Target, a PIN domain-containing protein from Candidatus Roizmanbacteria: MVILVDTNILIDYFRQKDKRLTVFNKTFNGNSNRSAAICLTTVSELWSGNSMEDKNNRALTEQFLSSIRIVKNNIETAKITGELMREKKDGISFQDAEIAACALYHKLPLLTLNQKDFRKIKGIKLLPI

Starting design, a 73-residue minibinder: SSEEAKKLFRSLSELVSRMSSEGLLTEEDRKQMQQLFFMYFESKKEGEEAQKEFMRKARDFKKKLKKKAEENQ

Predicted complex (target, then binder):
Amino acid sequence: MVILVDTNILIDYFRQKDKRLTVFNKTFNGNSNRSAAICLTTVSELWSGNSMEDKNNRALTEQFLSSIRIVKNNIETAKITGELMREKKDGISFQDAEIAACALYHKLPLLTLNQKDFRKIKGIKLLPI
Amino acid sequence: SSEEAKKLFRSLSELVSRMSSEGLLTEEDRKQMQQLFFMYFESKKEGEEAQKEFMRKARDFKKKLKKKAEENQ
């Protein structure tokens, strides 16, 4: 099962000293039938963090990115992003709308710490945490 | 050693990155790398036996990927 991972899940993983406590670790470690994926928006969000000014953090993040599936954006995901933003009475950010569009288009369950916000999006499948 | 594990993880990550950009990784390859990523971080905390297990599996996987890369040249 391929699971689309929201940026906040990965930020939590990298920040925690005890990786065993993270949702990312609990979801994927020891679960050979689960595979993590991200969209390009998540790559941009990770690189925008001030921690990336440190070359060791950059190298670690590069090593992580080399191992994870990156699902592609296209014109259809961009249209879905726009539709979600037009409907943004739910307060979704542009980045979260892009991630939601990716999950909807590729028909992937989404893993996120923001369950409440994403639950409001019609058709989205959330992996329980 | 901890330094050997770090060097191995780095070199494996670089190989995986190259093969990914060339479209040479299967879904099973990605799952294996994902598990090795977790094993690496666990090995840093859990001592010498965990480190040896990581290195054994990482070396085996790297060898498999190198053969795959050479076959596609």

The site was largely helical, with a hydrophobic patch formed by target Tyr13, Phe24, Phe28, Leu60 and Phe64. Around it lay a charged stretch from Lys17 to Arg20, a loop from Asn29 to Ser32, and a strand carrying Arg34 to Ala36. The starting binder laid its second helix across this surface, while its first helix met target Gln63 and Ser66.

All structures and binding effects described here were computed, and none was measured. Each variant was made from the working design, meaning the best sequence up to that point, and compared with it.

## Variant 1: K31V

The predicted effect of K31V on binding was favorable. Binder Lys31, on the second helix, had only grazed target Ser32 and Ser35, whereas valine settled against Ser32. Further along, binder Lys45 gave up its salt bridge to target Asp18, moved away from the like charge of Arg20, and hydrogen-bonded to the backbone of Lys17. The gain may have come from shedding a long, poorly engaged lysine or from that rearrangement. K31V entered the working design.

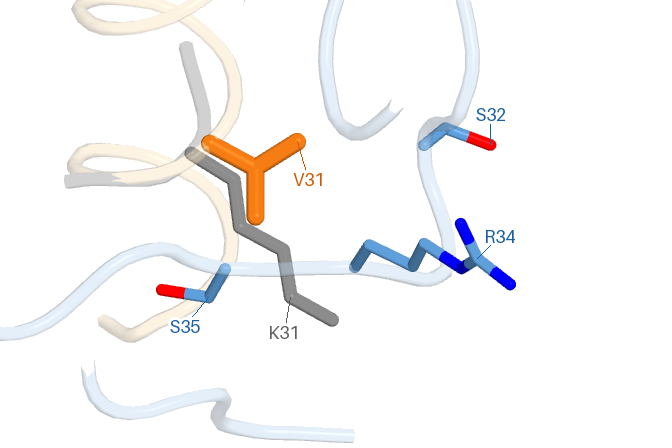
K31V beside target Ser32, Arg34 and Ser35, with the old side chain gray, the new one orange and target residues blue. Dashes in these pictures mark polar contacts in a single prediction; the discussion ignores those that don't recur across predictions.

## Variant 2: F38Q

Put simply, F38Q was predicted to make the binder stick far less tightly. Binder Phe38 had reached from the second helix in among target Tyr13, Phe24, Asn25, Phe28 and Asn29. With glutamine there, the complex could not be modelled reliably, so there were no new contacts to read. A polar amide was probably a poor partner for such an aromatic pocket. Phe38 stayed.

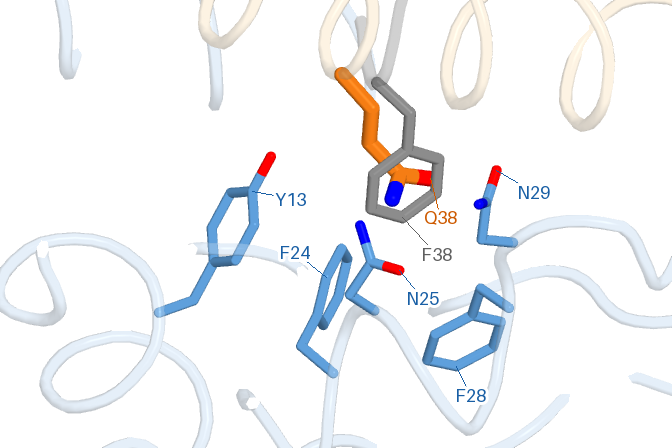
F38Q with target Tyr13, Phe24, Asn25, Phe28 and Asn29.

## Variant 3: F37Y

F37Y had essentially no effect on predicted binding. Binder Phe37, in the middle of the second helix, had rested against target Tyr13, Phe14 and Phe64. Tyrosine kept Tyr13 and Phe64 and traded Phe14 for Ser67. The ring seemed to do much the same job either way, with room for a hydroxyl but no reward for it. The working design kept phenylalanine.

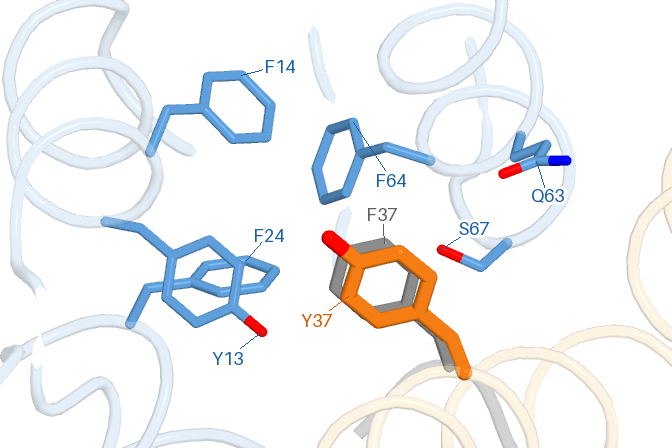
F37Y among target residues including Tyr13, Phe14, Phe64 and Ser67.

## Variant 4: Q35F

With Q35F, computed affinity went sharply down. Binder Gln35, on the second helix, had hydrogen-bonded to the backbone of target Phe28 and Gly30, where a helix gives way to a loop. The variant found no convincing placement on the target. Phenylalanine cannot make those bonds, and its ring may also have been too bulky beside the loop. The replacement was dropped.

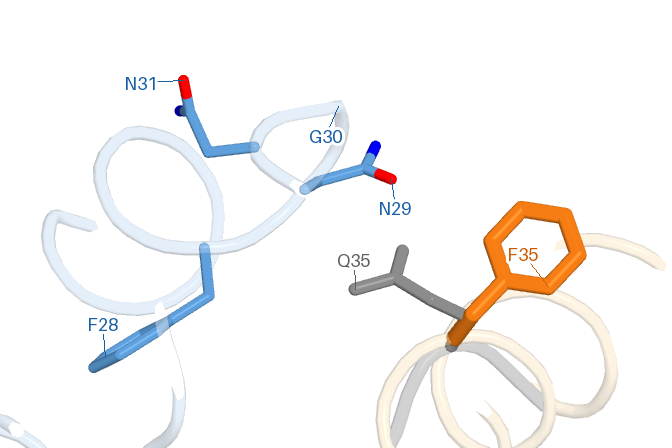
Q35F beside target Phe28, Asn29, Gly30 and Asn31.

## Variant 5: F9L

The sequence containing F9L was predicted to bind more tightly. On the first helix, binder Phe9 had leaned on target Gln63, while leucine only brushed Leu60 and Gln63, so the local contacts did not explain the gain. Elsewhere, binder Val16 reached target Ser66, binder Val31 reached target Ser35, and binder Gln34 exchanged a backbone hydrogen bond with target Arg34 for one with Ser67. Some packing on target Tyr13 and Phe28 was lost, but perhaps the smaller side chain let the helices seat better overall. F9L was carried forward.

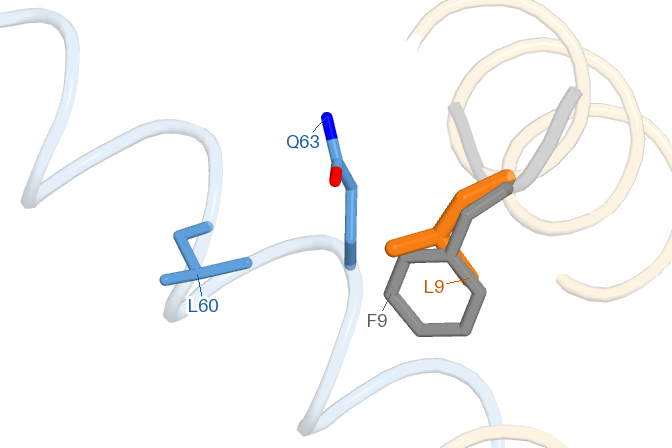
F9L with target Leu60 and Gln63.

## Variant 6: R10A and E42N

Together, R10A and E42N had a favorable effect on modelled binding. Position 10, on the binder's first helix, scarcely reached target Gln63 as either arginine or alanine. On the second helix, Glu42 had hydrogen-bonded to target Asn29, whereas Asn42 bonded to target Asn25 and lay against Arg20. Binder Lys45 and Glu46 also gained contact with target Asp18 and Arg20, respectively. The shorter amide may have suited this polar rim, but neither replacement was tested alone, so the credit could not be divided. Both were kept.

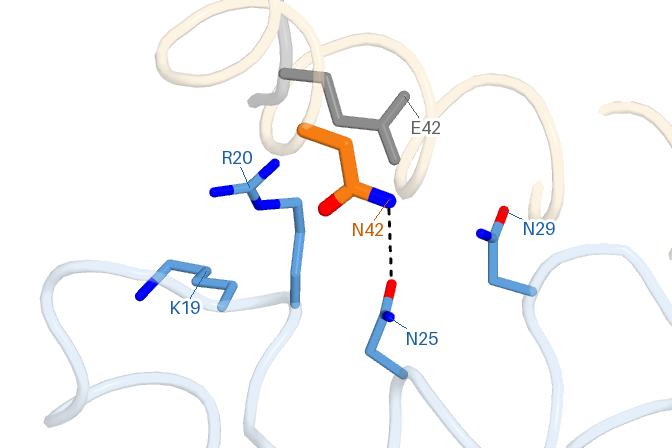
E42N with target Lys19, Arg20, Asn25 and Asn29.

## Variant 7: F41M

In plain terms, F41M was expected to make the binder hold the target more tightly. Binder Phe41, on the second helix, had touched target Lys19 and Leu60. Methionine kept both and added Tyr13, plausibly because a flexible hydrophobic chain could follow the surface better than a rigid ring. Binder Leu9, Phe37 and Lys45 also picked up packing against target Gln63, Leu60 and Lys17, respectively. Met41 joined the working design.

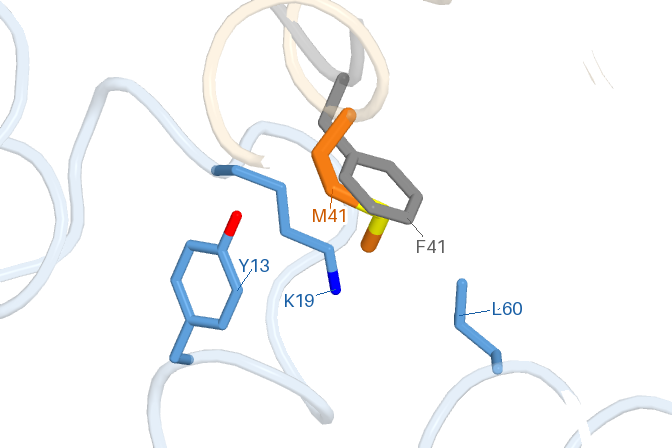
F41M among target Tyr13, Lys19 and Leu60.

## Variant 8: L9K

L9K weakened predicted binding. Binder Leu9 by now rested on target Gln63, and lysine replaced that packing with a hydrogen bond to the same residue. Meanwhile binder Phe37 lost contact with target Gln63, and binder Lys45 with target Lys17. An exposed hydrogen bond competes with water, and this one probably did not repay the lost nonpolar contact. Leucine was retained.

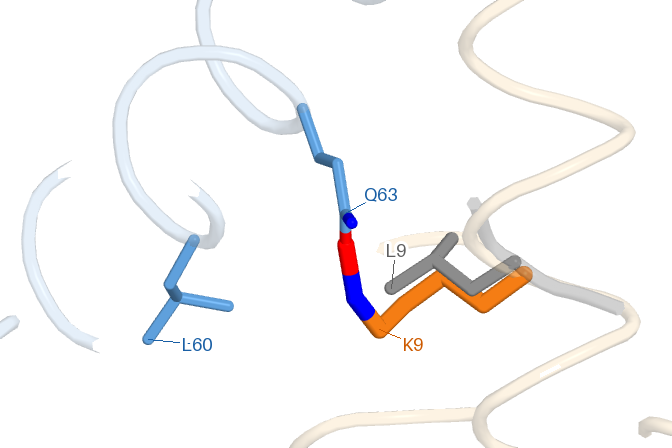
L9K beside target Leu60 and Gln63.

## Variant 9: K66E

With K66E, computed affinity stayed about level. Binder position 66 lay on the third helix, and neither lysine nor glutamate made lasting contact with the target, which likely explained why a charge reversal mattered so little. A hydrogen bond from binder Gln34 to target Ser35 disappeared without evident cost. The replacement was not adopted.

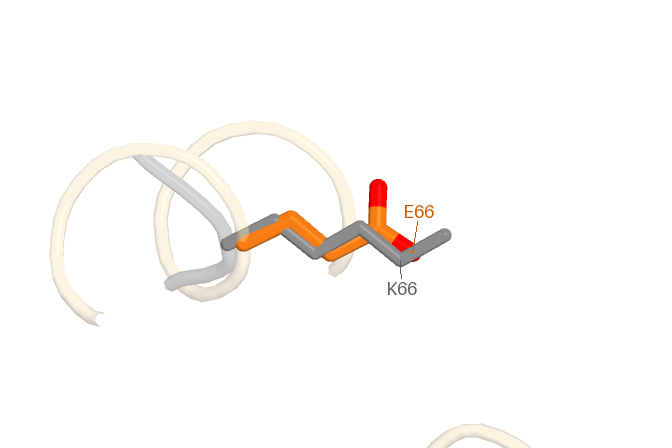
K66E on the binder, with no target residue near enough to be drawn.

## Variant 10: Q35N and M41F

The sequence containing Q35N and M41F was predicted to bind much more loosely. Binder Asn35, a methylene shorter than glutamine, only skimmed target Phe28 and Gly30 and no longer bonded to their backbone. Binder Phe41 kept target Lys19 and Leu60 but lost Tyr13. Because M41F undid an earlier gain, it presumably accounted for some of the loss, though the size of the drop suggested that the shortened amide hurt too. Neither was kept.

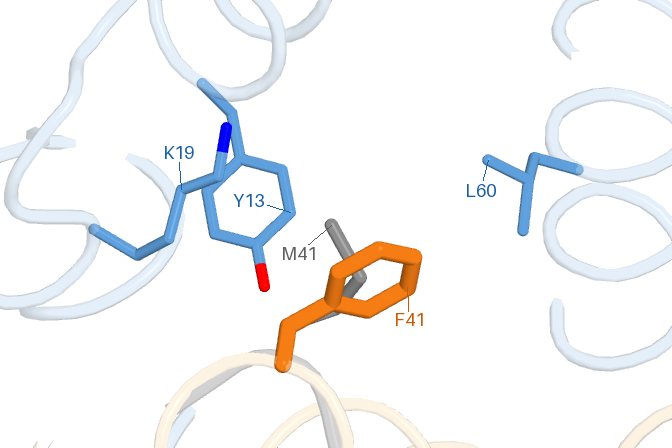
M41F with target Tyr13, Lys19 and Leu60.

## Variant 11: M33V and Q35E

The computed effect of M33V with Q35E was strongly unfavorable. On the second helix, binder Val33 still met target Ser67, as methionine had. Binder Glu35, however, lost the bonds to the backbone of target Phe28 and Gly30 and made only a glancing contact with Ser32. Glutamate has glutamine's length, but its carboxylate cannot donate a hydrogen bond to a backbone carbonyl. That made Q35E the likelier cause, although a cost from valine could not be excluded. Both were discarded.

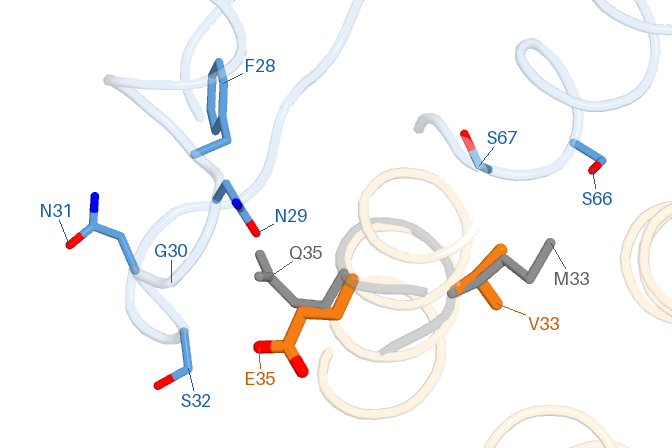
Q35E and M33V with target Phe28 through Ser32, Ser66 and Ser67.

## Variant 12: K45I

Put simply, K45I was predicted to leave the binder sticking about as before. Binder Lys45, toward the end of the second helix, had lain against target Lys17 and Asp18, and isoleucine lay against Asp18 and Arg20 instead. This edge of the site apparently did not need a positive charge from the binder. The working design kept lysine.

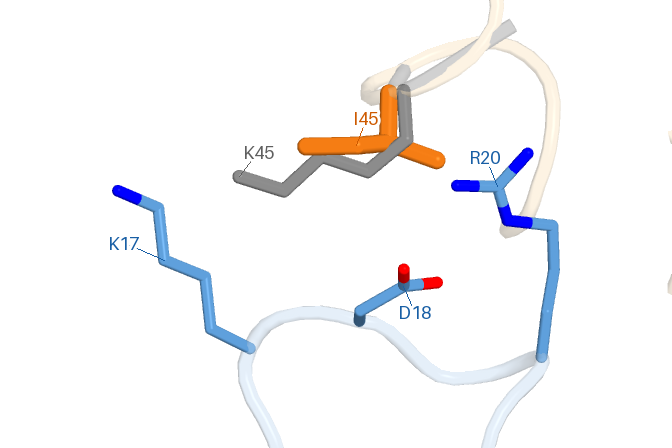
K45I beside target Lys17, Asp18 and Arg20.

## Variant 13: F38H

F38H greatly weakened modelled binding. Where binder Phe38 had engaged target Tyr13, Phe24, Asn25, Phe28 and Asn29, histidine held only Phe24. Nearby, binder Gln35 lost its bonds to the backbone of target Phe28 and Gly30. Histidine is aromatic but smaller and more polar, so, taken with the glutamine result, this suggested that the pocket needed a hydrophobic occupant. The replacement was rejected.

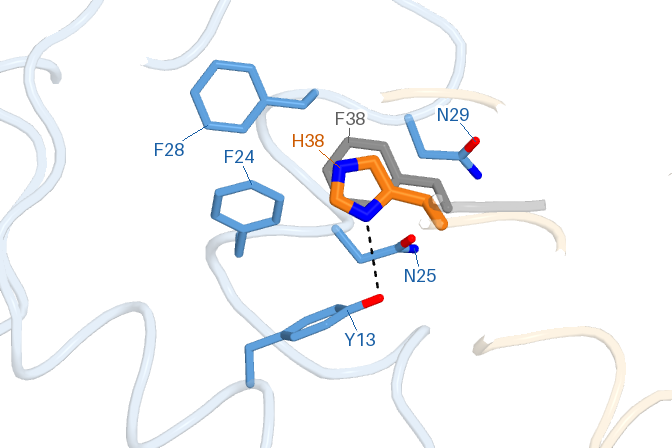
F38H among target Tyr13, Phe24, Asn25, Phe28 and Asn29.

## Variant 14: V31A

For V31A, predicted affinity was essentially flat. Binder Val31 had sat against target Ser32 and Ser35, while alanine made no persistent contact. Binder Arg30 and Met41 gained packing against target Ile68 and Phe14, respectively, which may have compensated. Alternatively, the earlier benefit of K31V may have owed more to removing lysine than to adding valine. Val31 remained.

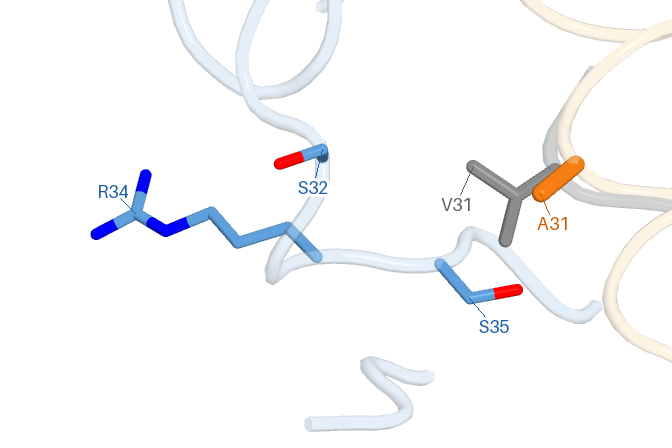
V31A with target Ser32, Arg34 and Ser35.

## Variant 15: S20K, M33F and F38I

The sequence containing S20K, M33F and F38I was computed to bind more tightly. On the first helix, binder Lys20 just reached target Ile68, where serine had made no stable contact. Binder Phe33 covered target Ser66 as well as Ser67. Binder Ile38 gave up target Tyr13 and Asn25 but held Phe24, Phe28 and Asn29, and binder Arg30 gained hydrogen bonds to target Ser35 and the backbone of Ser67.

No single replacement could be credited, and isoleucine might even have carried a cost that the others outweighed. Still, the pocket accepted an aliphatic residue in this setting, consistent with hydrophobicity mattering more than a ring. All three were carried forward.

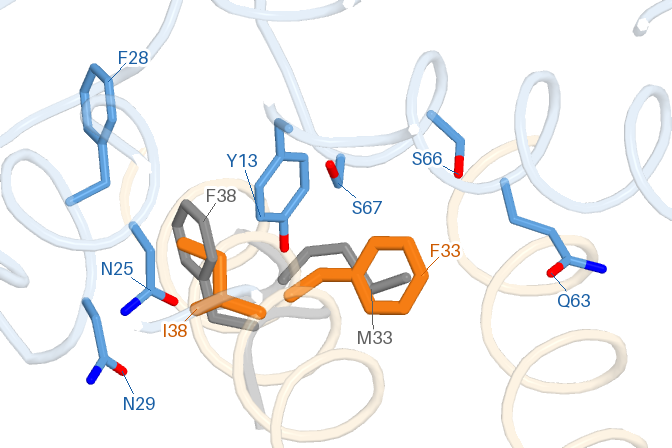
F38I and M33F with target residues including Tyr13, Phe28, Asn29, Ser66 and Ser67.

## Variant 16: Q34I

The predicted effect of Q34I was highly unfavorable. Binder Gln34, on the second helix, had hydrogen-bonded to the backbone of target Arg34 and Ala36 while resting on Ser67. With isoleucine, no trustworthy arrangement of the complex emerged. A branched hydrocarbon would presumably cover those strand backbone groups without satisfying them. Glutamine stayed.

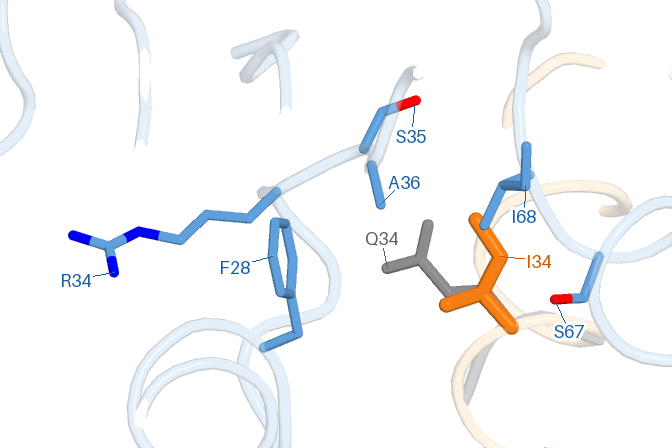
Q34I laid onto the earlier design's pose, with target Phe28, Arg34, Ser35, Ala36, Ser67 and Ile68.

## What the target wants

The best design was variant 15: SSEEAKKLLASLSELVSRMKSEGLLTEEDRVQFQQLFIMYMNSKKEGEEAQKEFMRKARDFKKKLKKKAEENQ

It carried F9L, R10A, S20K, K31V, M33F, F38I, F41M and E42N. Its predicted binding was far better than that of the starting design, and its interface was modelled with confidence.

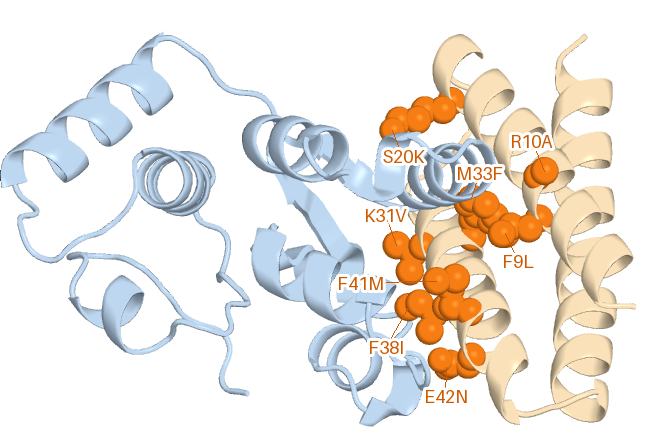
The whole final complex, with the target pale blue, the binder pale orange and side chains that differ from the start as orange spheres.

The predictions favored a second helix that combined backbone recognition with hydrophobic packing. Binder Gln34 bonded to the target strand at Arg34 and Ala36, and binder Gln35 to the backbone of target Phe28 and Gly30. Beside them, the target's hydrophobic patch was well served by an aromatic ring at binder position 37, phenylalanine or isoleucine at 38, and methionine in preference to phenylalanine at 41. On the first helix, leucine at position 9 did better than either phenylalanine or lysine.

Around this core, the best design placed its Phe33 over target Ser66 and Ser67, bonded its Asn42 to target Asn25, and paired its Glu27 and Glu46 with target Arg69 and Arg20, though none of these was tested in isolation. Binder position 31 did about equally well with valine or alanine, and positions 45 and 66 were indifferent to the replacements tried. Above all, the predictions argued against polar residues at binder position 38 and against giving up either glutamine, whose reach and hydrogen-bonding amide appeared to matter most.